# Side-chain replacements in a minibinder against RuvA

The target was RuvA, a subunit of the Holliday junction branch migration complex, from Prochlorococcus marinus.

Target sequence: MISWLNGLKIEIWENGTRKGVLISCSGVGYEVQLLSRSLQLLNTSKELILWVHEVHREDGSQLIGFLNKLERDLFRKLISVSGVGPQLAISLLEKNPAEQLISAITKKKIAQLTSCPGVGKKTAERLVIELQNKLSDLIGSSLKKTNNHLELEYETNVADEVRSTLLNLDYKNSEIEKAFLEFETSSKSIRSKAQESFEVSKGLDFETLLKETLIRINTESG

Starting minibinder, 66 residues: SPPSEAELYRQRMRVALANLEIAHPEKDRAKRRRMIRKTKRRYPDVAPAVELMMLSRYPEMKDDLQ

The two are predicted to dock like this:
Amino acid sequence: MISWLNGLKIEIWENGTRKGVLISCSGVGYEVQLLSRSLQLLNTSKELILWVHEVHREDGSQLIGFLNKLERDLFRKLISVSGVGPQLAISLLEKNPAEQLISAITKKKIAQLTSCPGVGKKTAERLVIELQNKLSDLIGSSLKKTNNHLELEYETNVADEVRSTLLNLDYKNSEIEKAFLEFETSSKSIRSKAQESFEVSKGLDFETLLKETLIRINTESG
Amino acid sequence: SPPSEAELYRQRMRVALANLEIAHPEKDRAKRRRMIRKTKRRYPDVAPAVELMMLSRYPEMKDDLQ
């Protein structure tokens, strides 16, 4: 199953309502459908990293790609819900950036969910019921007690904030995602050791993650 | 929707500051000064403010920040 691509953007394509890129990875071309919002974020650099989910159809396989892991993993969670297929999940992600969609589901914002064409009240309720407690793994989260109610409070995704900042300042998607992958690999090793010693929940702040990302980007550019 | 000019200025400030903080512990003086010059040339509008912030935090960098 194809889950991740690192390559060169060869062209942008449109086929009816679907849009995407042709990406060349080591001499192999992949047609990957993207969100319209993702296409608008692509810069002039040809280097591209995509997080991908392979959708099987009666007329063959289709690759759905995302600029970041959070979007792809959220897409996978959405399509796991009964009555939510790939097209409806794409529509949800077109209507709502991933962080907003996660907030809408976890806070039971039924009206926000039903504002997406094809999402009725029953489907919105299924999204909340099935996913409300399953999205914390995608982003940092903490429990917060307010006025004798327990509210699940999701941290701002610091990685998305760093990614957006660097993209706005003309960094390449490929160098950002490579830096995040290297950091995730290093963090998994540290996390395995921390699990043995019991870790208190503390997310990296923006400045720390930004610095770690820039260090890795600067090393690659030599 | 695209970020405002004020937001872009703040983003340039944060990235420039991060780059100078990365340069601070670099032991090779020539490399450290190249990192500082590269940052100042990339973000000239924020460079004076970032220099003042770095000098306040790391007074020993005065000769490098010139």

The site on RuvA was largely helical. It combined nonpolar residues, including Leu169, Phe206, Leu210, Leu214 and Ile215, with polar Thr165, Asn168, Tyr171 and Asn218 and charged Glu161, Glu207 and Lys211. The starting binder engaged it through helix 1 and through Arg42 of helix 2.

All structures and outcomes described here were predicted by a model, and none was measured. In each round, a script made replacements in the current lead, initially the starting design, and the variant was compared with that lead.

## Round 1: glutamate 51 to methionine

Replacing glutamate 51 with methionine in binder helix 3 left predicted binding essentially unchanged. Neither side chain made lasting contact with RuvA, which probably explains why removing the charge mattered so little. The replacement was not kept.

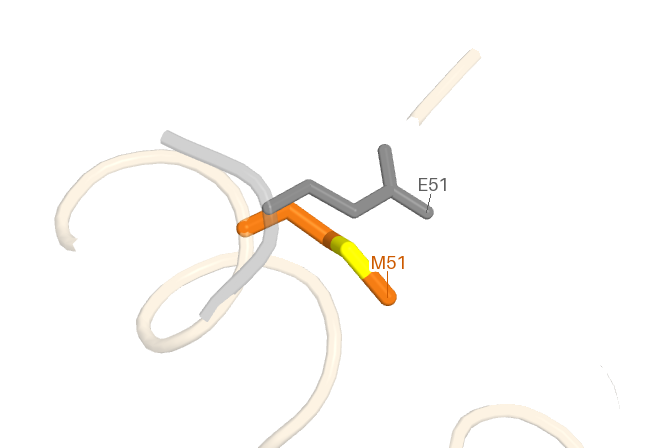
Glutamate 51 to methionine, with the old side chain gray and the new one orange; target residues, blue in close-ups, are too distant to appear here. Each close-up shows one of several predicted models, with close polar atoms joined by dashes; a bond that most other predictions lack is treated as absent in the text.

## Round 2: isoleucine 22 to glutamine

Changing isoleucine 22 to glutamine in helix 1 was predicted to destabilize the complex severely. Ile22 had rested against target Lys211, Leu214 and Ile215, whereas the variant could not be placed reliably on RuvA. A polar amide was probably a poor substitute for a branched hydrocarbon on this largely nonpolar patch. Ile22 was retained.

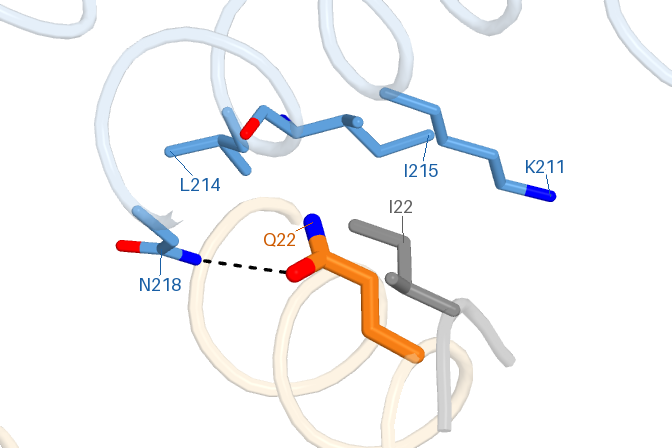
Isoleucine 22 to glutamine, with target Lys211, Leu214, Ile215 and Asn218.

## Round 3: glutamate 21 to aspartate

The modelled interaction held steady when glutamate 21 in helix 1 became aspartate. Both acidic side chains only grazed target Lys211, so shortening this one apparently sacrificed little. The current lead kept Glu21.

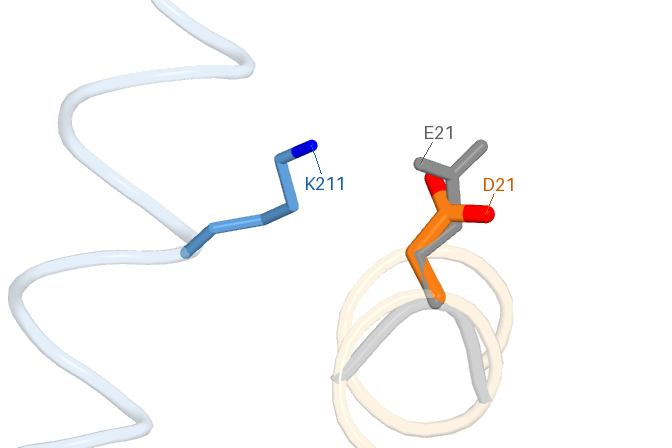
Glutamate 21 to aspartate, with target Lys211.

## Round 4: arginine 14 to glutamate and valine 15 to alanine

Two replacements in helix 1, arginine 14 to glutamate and valine 15 to alanine, produced a large predicted loss. Arg14 had formed salt bridges with target Glu161 and Glu207 and leaned on Phe206, while Val15 had touched target Leu169 and Leu210. No dependable binding arrangement emerged for the variant. Charge reversal plausibly repelled the target glutamates, and alanine would cover less of the leucines, but the two effects could not be separated. Both replacements were discarded.

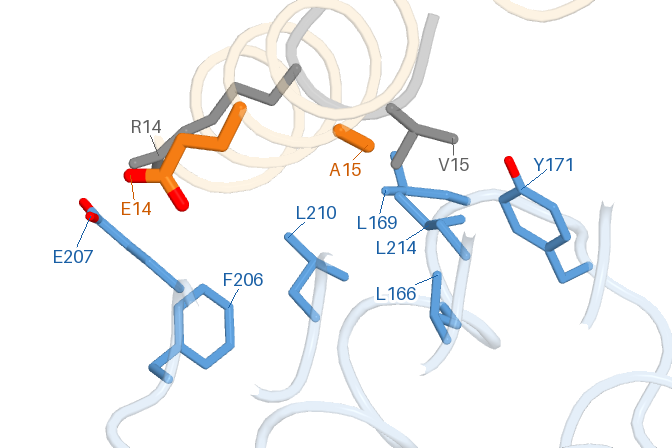
Arginine 14 to glutamate and valine 15 to alanine, with target residues including Leu169, Phe206, Glu207 and Leu210.

## Round 5: arginine 37 to lysine

Exchanging arginine 37 for lysine in helix 2 was predicted to be neutral. Neither residue consistently reached the target. Elsewhere, binder Gln11 gained packing against target Asn168 and Leu169, and binder Glu21 formed a salt bridge with Lys211, while binder Arg14 lost its bridge to Glu207. These shifts may have offset one another, and the lysine was not carried forward.

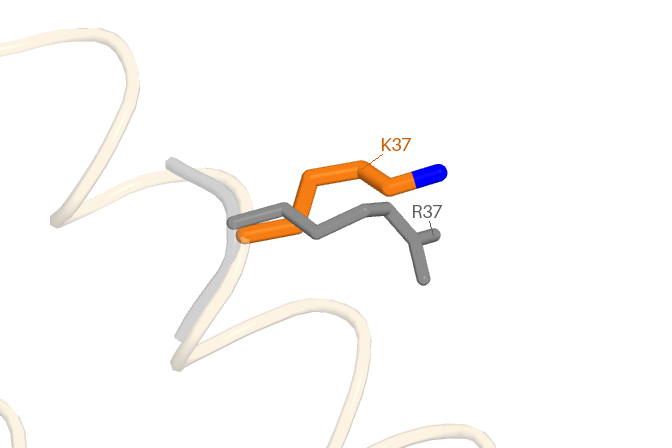
Arginine 37 to lysine, with no target residue near enough to be drawn.

## Round 6: glutamine 11 to leucine and tyrosine 43 to phenylalanine

With glutamine 11 changed to leucine in helix 1 and tyrosine 43 to phenylalanine in a loop, the modelled interface deteriorated. Leu11 kept the glutamine's contact with target Thr165 and added Leu169, but gave up the hydrogen bond to Asn168. Phe43 settled against target Leu169 and Tyr171, which the tyrosine had only brushed.

Binder Val15 gained contact with target Leu166 and Tyr171, and binder Asn19 hydrogen-bonded to Tyr171. However, binder Arg14 lost its salt bridge to Glu161, and binder Arg42 lost its hydrogen bonds to Tyr171 and the Leu169 backbone. The lost polar contacts may have outweighed the added packing, although neither replacement could be blamed individually. Neither was kept.

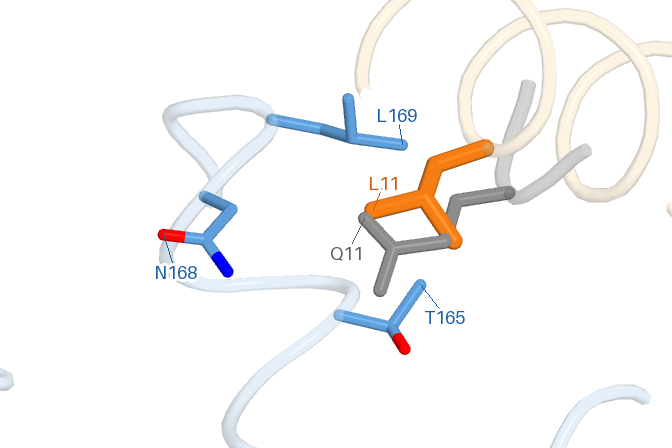
Glutamine 11 to leucine, with target Thr165, Asn168 and Leu169.

## Round 7: glutamine 11 to methionine

Replacing glutamine 11 with methionine was predicted to improve binding. Glutamine had touched target Thr165 and hydrogen-bonded to Asn168, whereas methionine lay across Thr165, Asn168 and Leu169. Its flexible, unbranched side chain probably followed this surface closely enough to repay the missing hydrogen bond. The Met11 variant became the current lead.

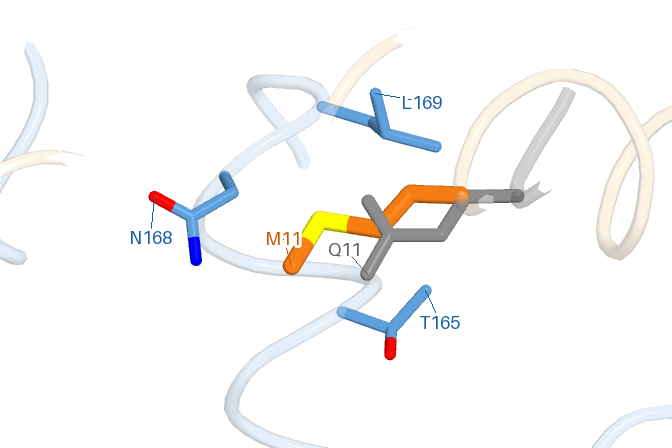
Glutamine 11 to methionine, with target Thr165, Asn168 and Leu169.

## Round 8: glutamate 21 to tyrosine

Changing glutamate 21 to tyrosine made the modelled interaction much weaker. Glu21 had made only marginal contact with target Lys211, and the variant's position on RuvA was uncertain, so the contacts did not explain the size of the effect. Since aspartate had been tolerated, the ring's bulk or the loss of negative charge may have been responsible. The tyrosine was rejected.

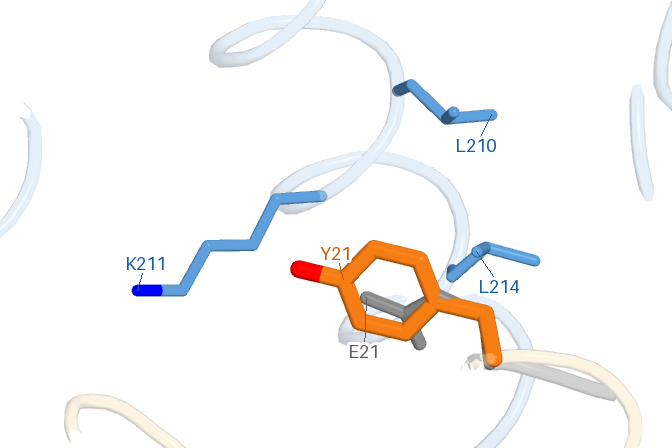
Glutamate 21 to tyrosine, with the old binder laid onto the new pose and target Leu210, Lys211 and Leu214 drawn.

## Round 9: alanine 18 to leucine

Replacing alanine 18 with leucine in helix 1 was predicted to impair binding greatly. Alanine had sat against target Leu210, and leucine reached Lys211 and Leu214 as well. Binder Arg14 and Val15 also gained packing, but Met11 lost contact with target Asn168, Arg12 with target Leu169, and Arg14 with its salt-bridge partner Glu161. The larger side chain may have shifted the helix out of a close fit, so that extra local contact came at a cost elsewhere. Ala18 stayed.

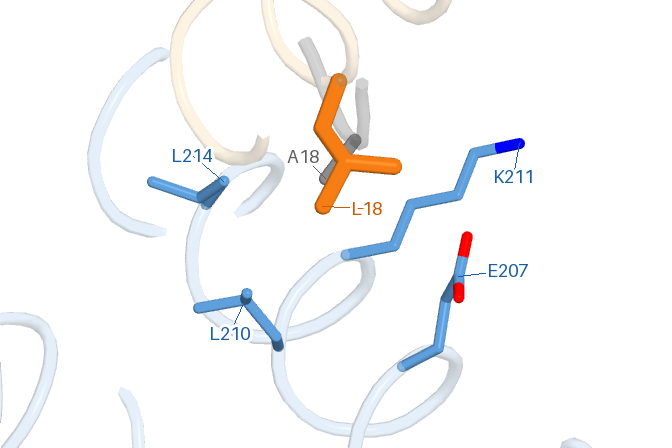
Alanine 18 to leucine, with target Glu207, Leu210, Lys211 and Leu214.

## Round 10: asparagine 19 to glutamine

Changing asparagine 19 to glutamine in helix 1 made the modelled interaction stronger. Glutamine preserved the hydrogen bond to target Asn218 and added packing against Leu214. The extra methylene group apparently supplied nonpolar contact while leaving the amide within reach of its partner. Gln19 joined Met11 in the current lead.

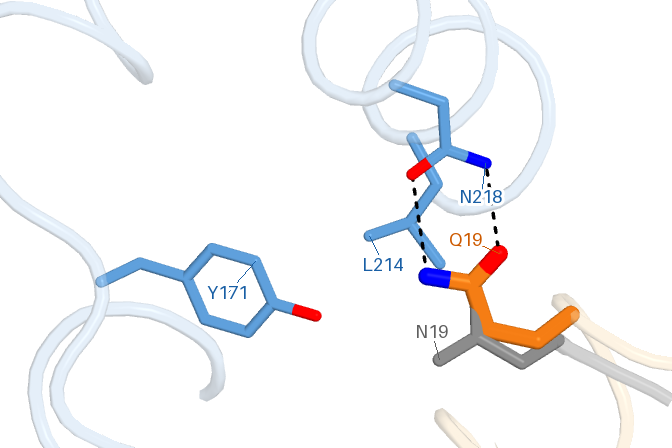
Asparagine 19 to glutamine, with target Tyr171, Leu214 and Asn218.

## Round 11: leucine 8 to isoleucine

Exchanging leucine 8 for isoleucine in helix 1 gave no appreciable predicted change. Isoleucine rested on target Asn168, which leucine had scarcely reached. Binder Glu7 gained packing and a hydrogen bond with target Thr44, while binder Arg14 gained a hydrogen bond to the backbone of target Gln40 and lost its salt bridge to Glu207. The trade appeared roughly even, and Leu8 was retained.

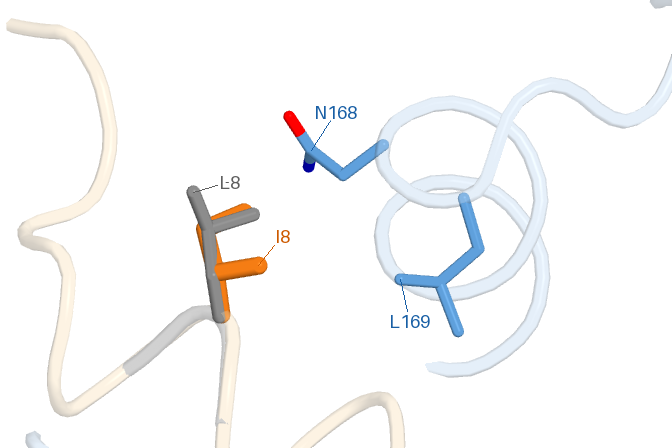
Leucine 8 to isoleucine, with the old binder laid onto the new pose and target Asn168 and Leu169 drawn.

## Round 12: arginine 14 to glycine

Replacing arginine 14 with glycine was predicted to destabilize the complex. The salt bridges to target Glu161 and Glu207 and the packing against Phe206 disappeared, leaving only a faint contact with Leu210. Binder Glu21 also came close to the like-charged target Glu207. The loss of charge complementarity was a likely cause, and glycine may additionally have loosened the helix. The current lead kept Arg14.

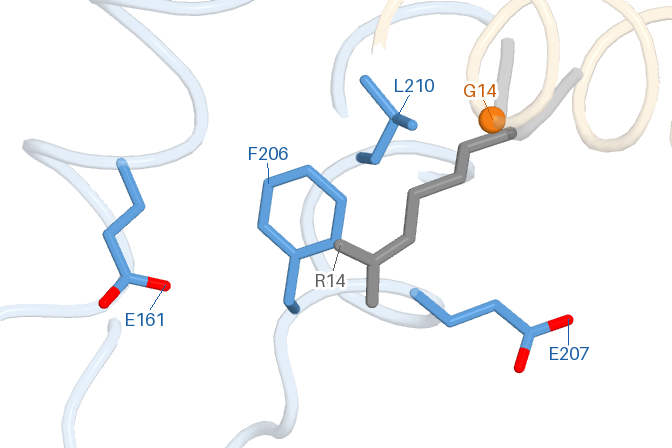
Arginine 14 to glycine, with target Glu161, Phe206, Glu207 and Leu210.

## Round 13: tyrosine 43 to glutamine

Changing the loop residue tyrosine 43 to glutamine brought a predicted loss. Tyrosine had lightly touched target Leu169 and Tyr171, whereas glutamine made no persistent contact. Binder Val15 gained packing against target Tyr171 and Leu214, but Met11 lost target Asn168, Arg14 lost its bridge to target Glu161, and Arg42 lost its hydrogen bond to the target Leu169 backbone. The aromatic ring may therefore have helped to position other interface residues. Tyr43 was retained.

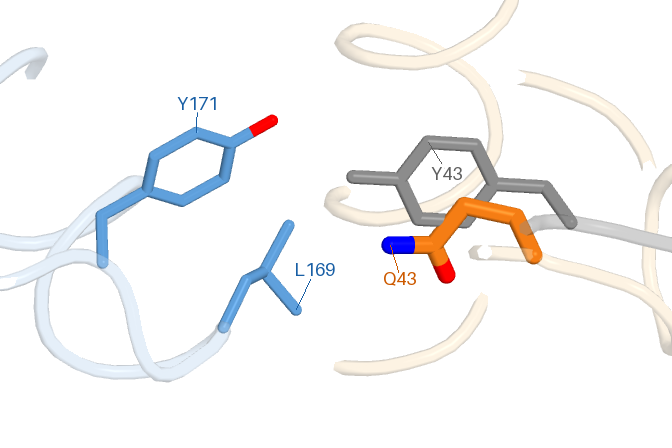
Tyrosine 43 to glutamine, with target Leu169 and Tyr171.

## Round 14: aspartate 45 to alanine and methionine 53 to glutamine

Two replacements in helix 3, aspartate 45 to alanine and methionine 53 to glutamine, gave a slight predicted gain. Neither position maintained contact with RuvA before or after, although binder Tyr43 now lay against target Leu169. Any benefit was presumably indirect and could not be assigned to either replacement alone. Both were carried forward.

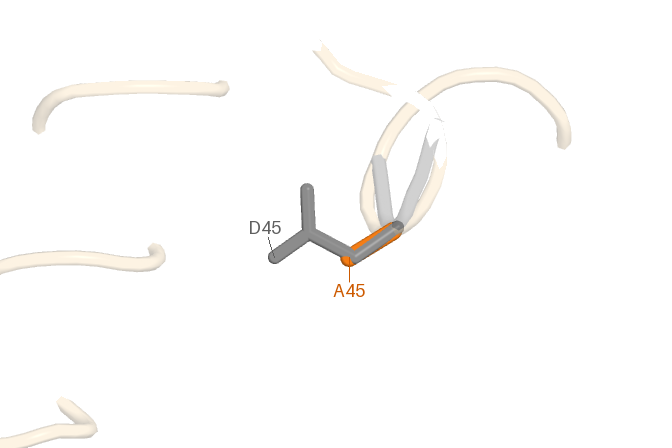
Aspartate 45 to alanine, with the old binder laid onto the new pose and no target residue near enough to be drawn.

## The design carrying Met11, Gln19, Ala45 and Gln53

The best design overall combined the replacements from rounds 7, 10 and 14. It showed a large predicted gain over the starting design, and its interface was modelled with moderate confidence.

Final sequence: SPPSEAELYRMRMRVALAQLEIAHPEKDRAKRRRMIRKTKRRYPAVAPAVELQMLSRYPEMKDDLQ

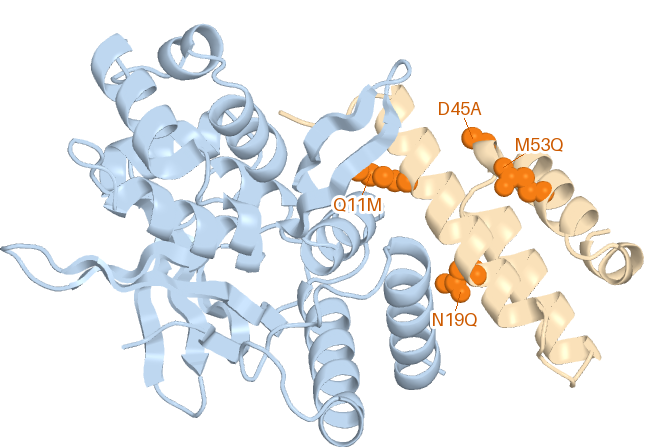
The whole final complex, with the target pale blue, the binder pale orange and the side chains that differ from the start as orange spheres.

## What the predictions favored at this site

The predictions favored a binder whose first helix matched the site in size and charge. A flexible nonpolar methionine at position 11 suited target Thr165, Asn168 and Leu169, and a positive arginine at 14 paired with target Glu161 and Glu207. Valine at 15, a small alanine at 18 and a hydrophobic isoleucine at 22 covered the leucine-rich surface. Glutamine at 19 both hydrogen-bonded to target Asn218 and touched Leu214. Outside this helix, binder Arg42 supplied hydrogen bonds to target Tyr171 and the Leu169 backbone, while the binder's aromatic Tyr43 and Pro3 rested on Leu169 and Asn168, respectively.

The predictions disfavored a polar amide at binder position 22 or 43, added bulk at 18, tyrosine in place of an acidic residue at 21, and removal of the arginine at 14. Added packing was favored at positions 11 and 19 when the polar contacts of Arg14 and Arg42 survived, and it brought no predicted gain in any variant that lost some of them.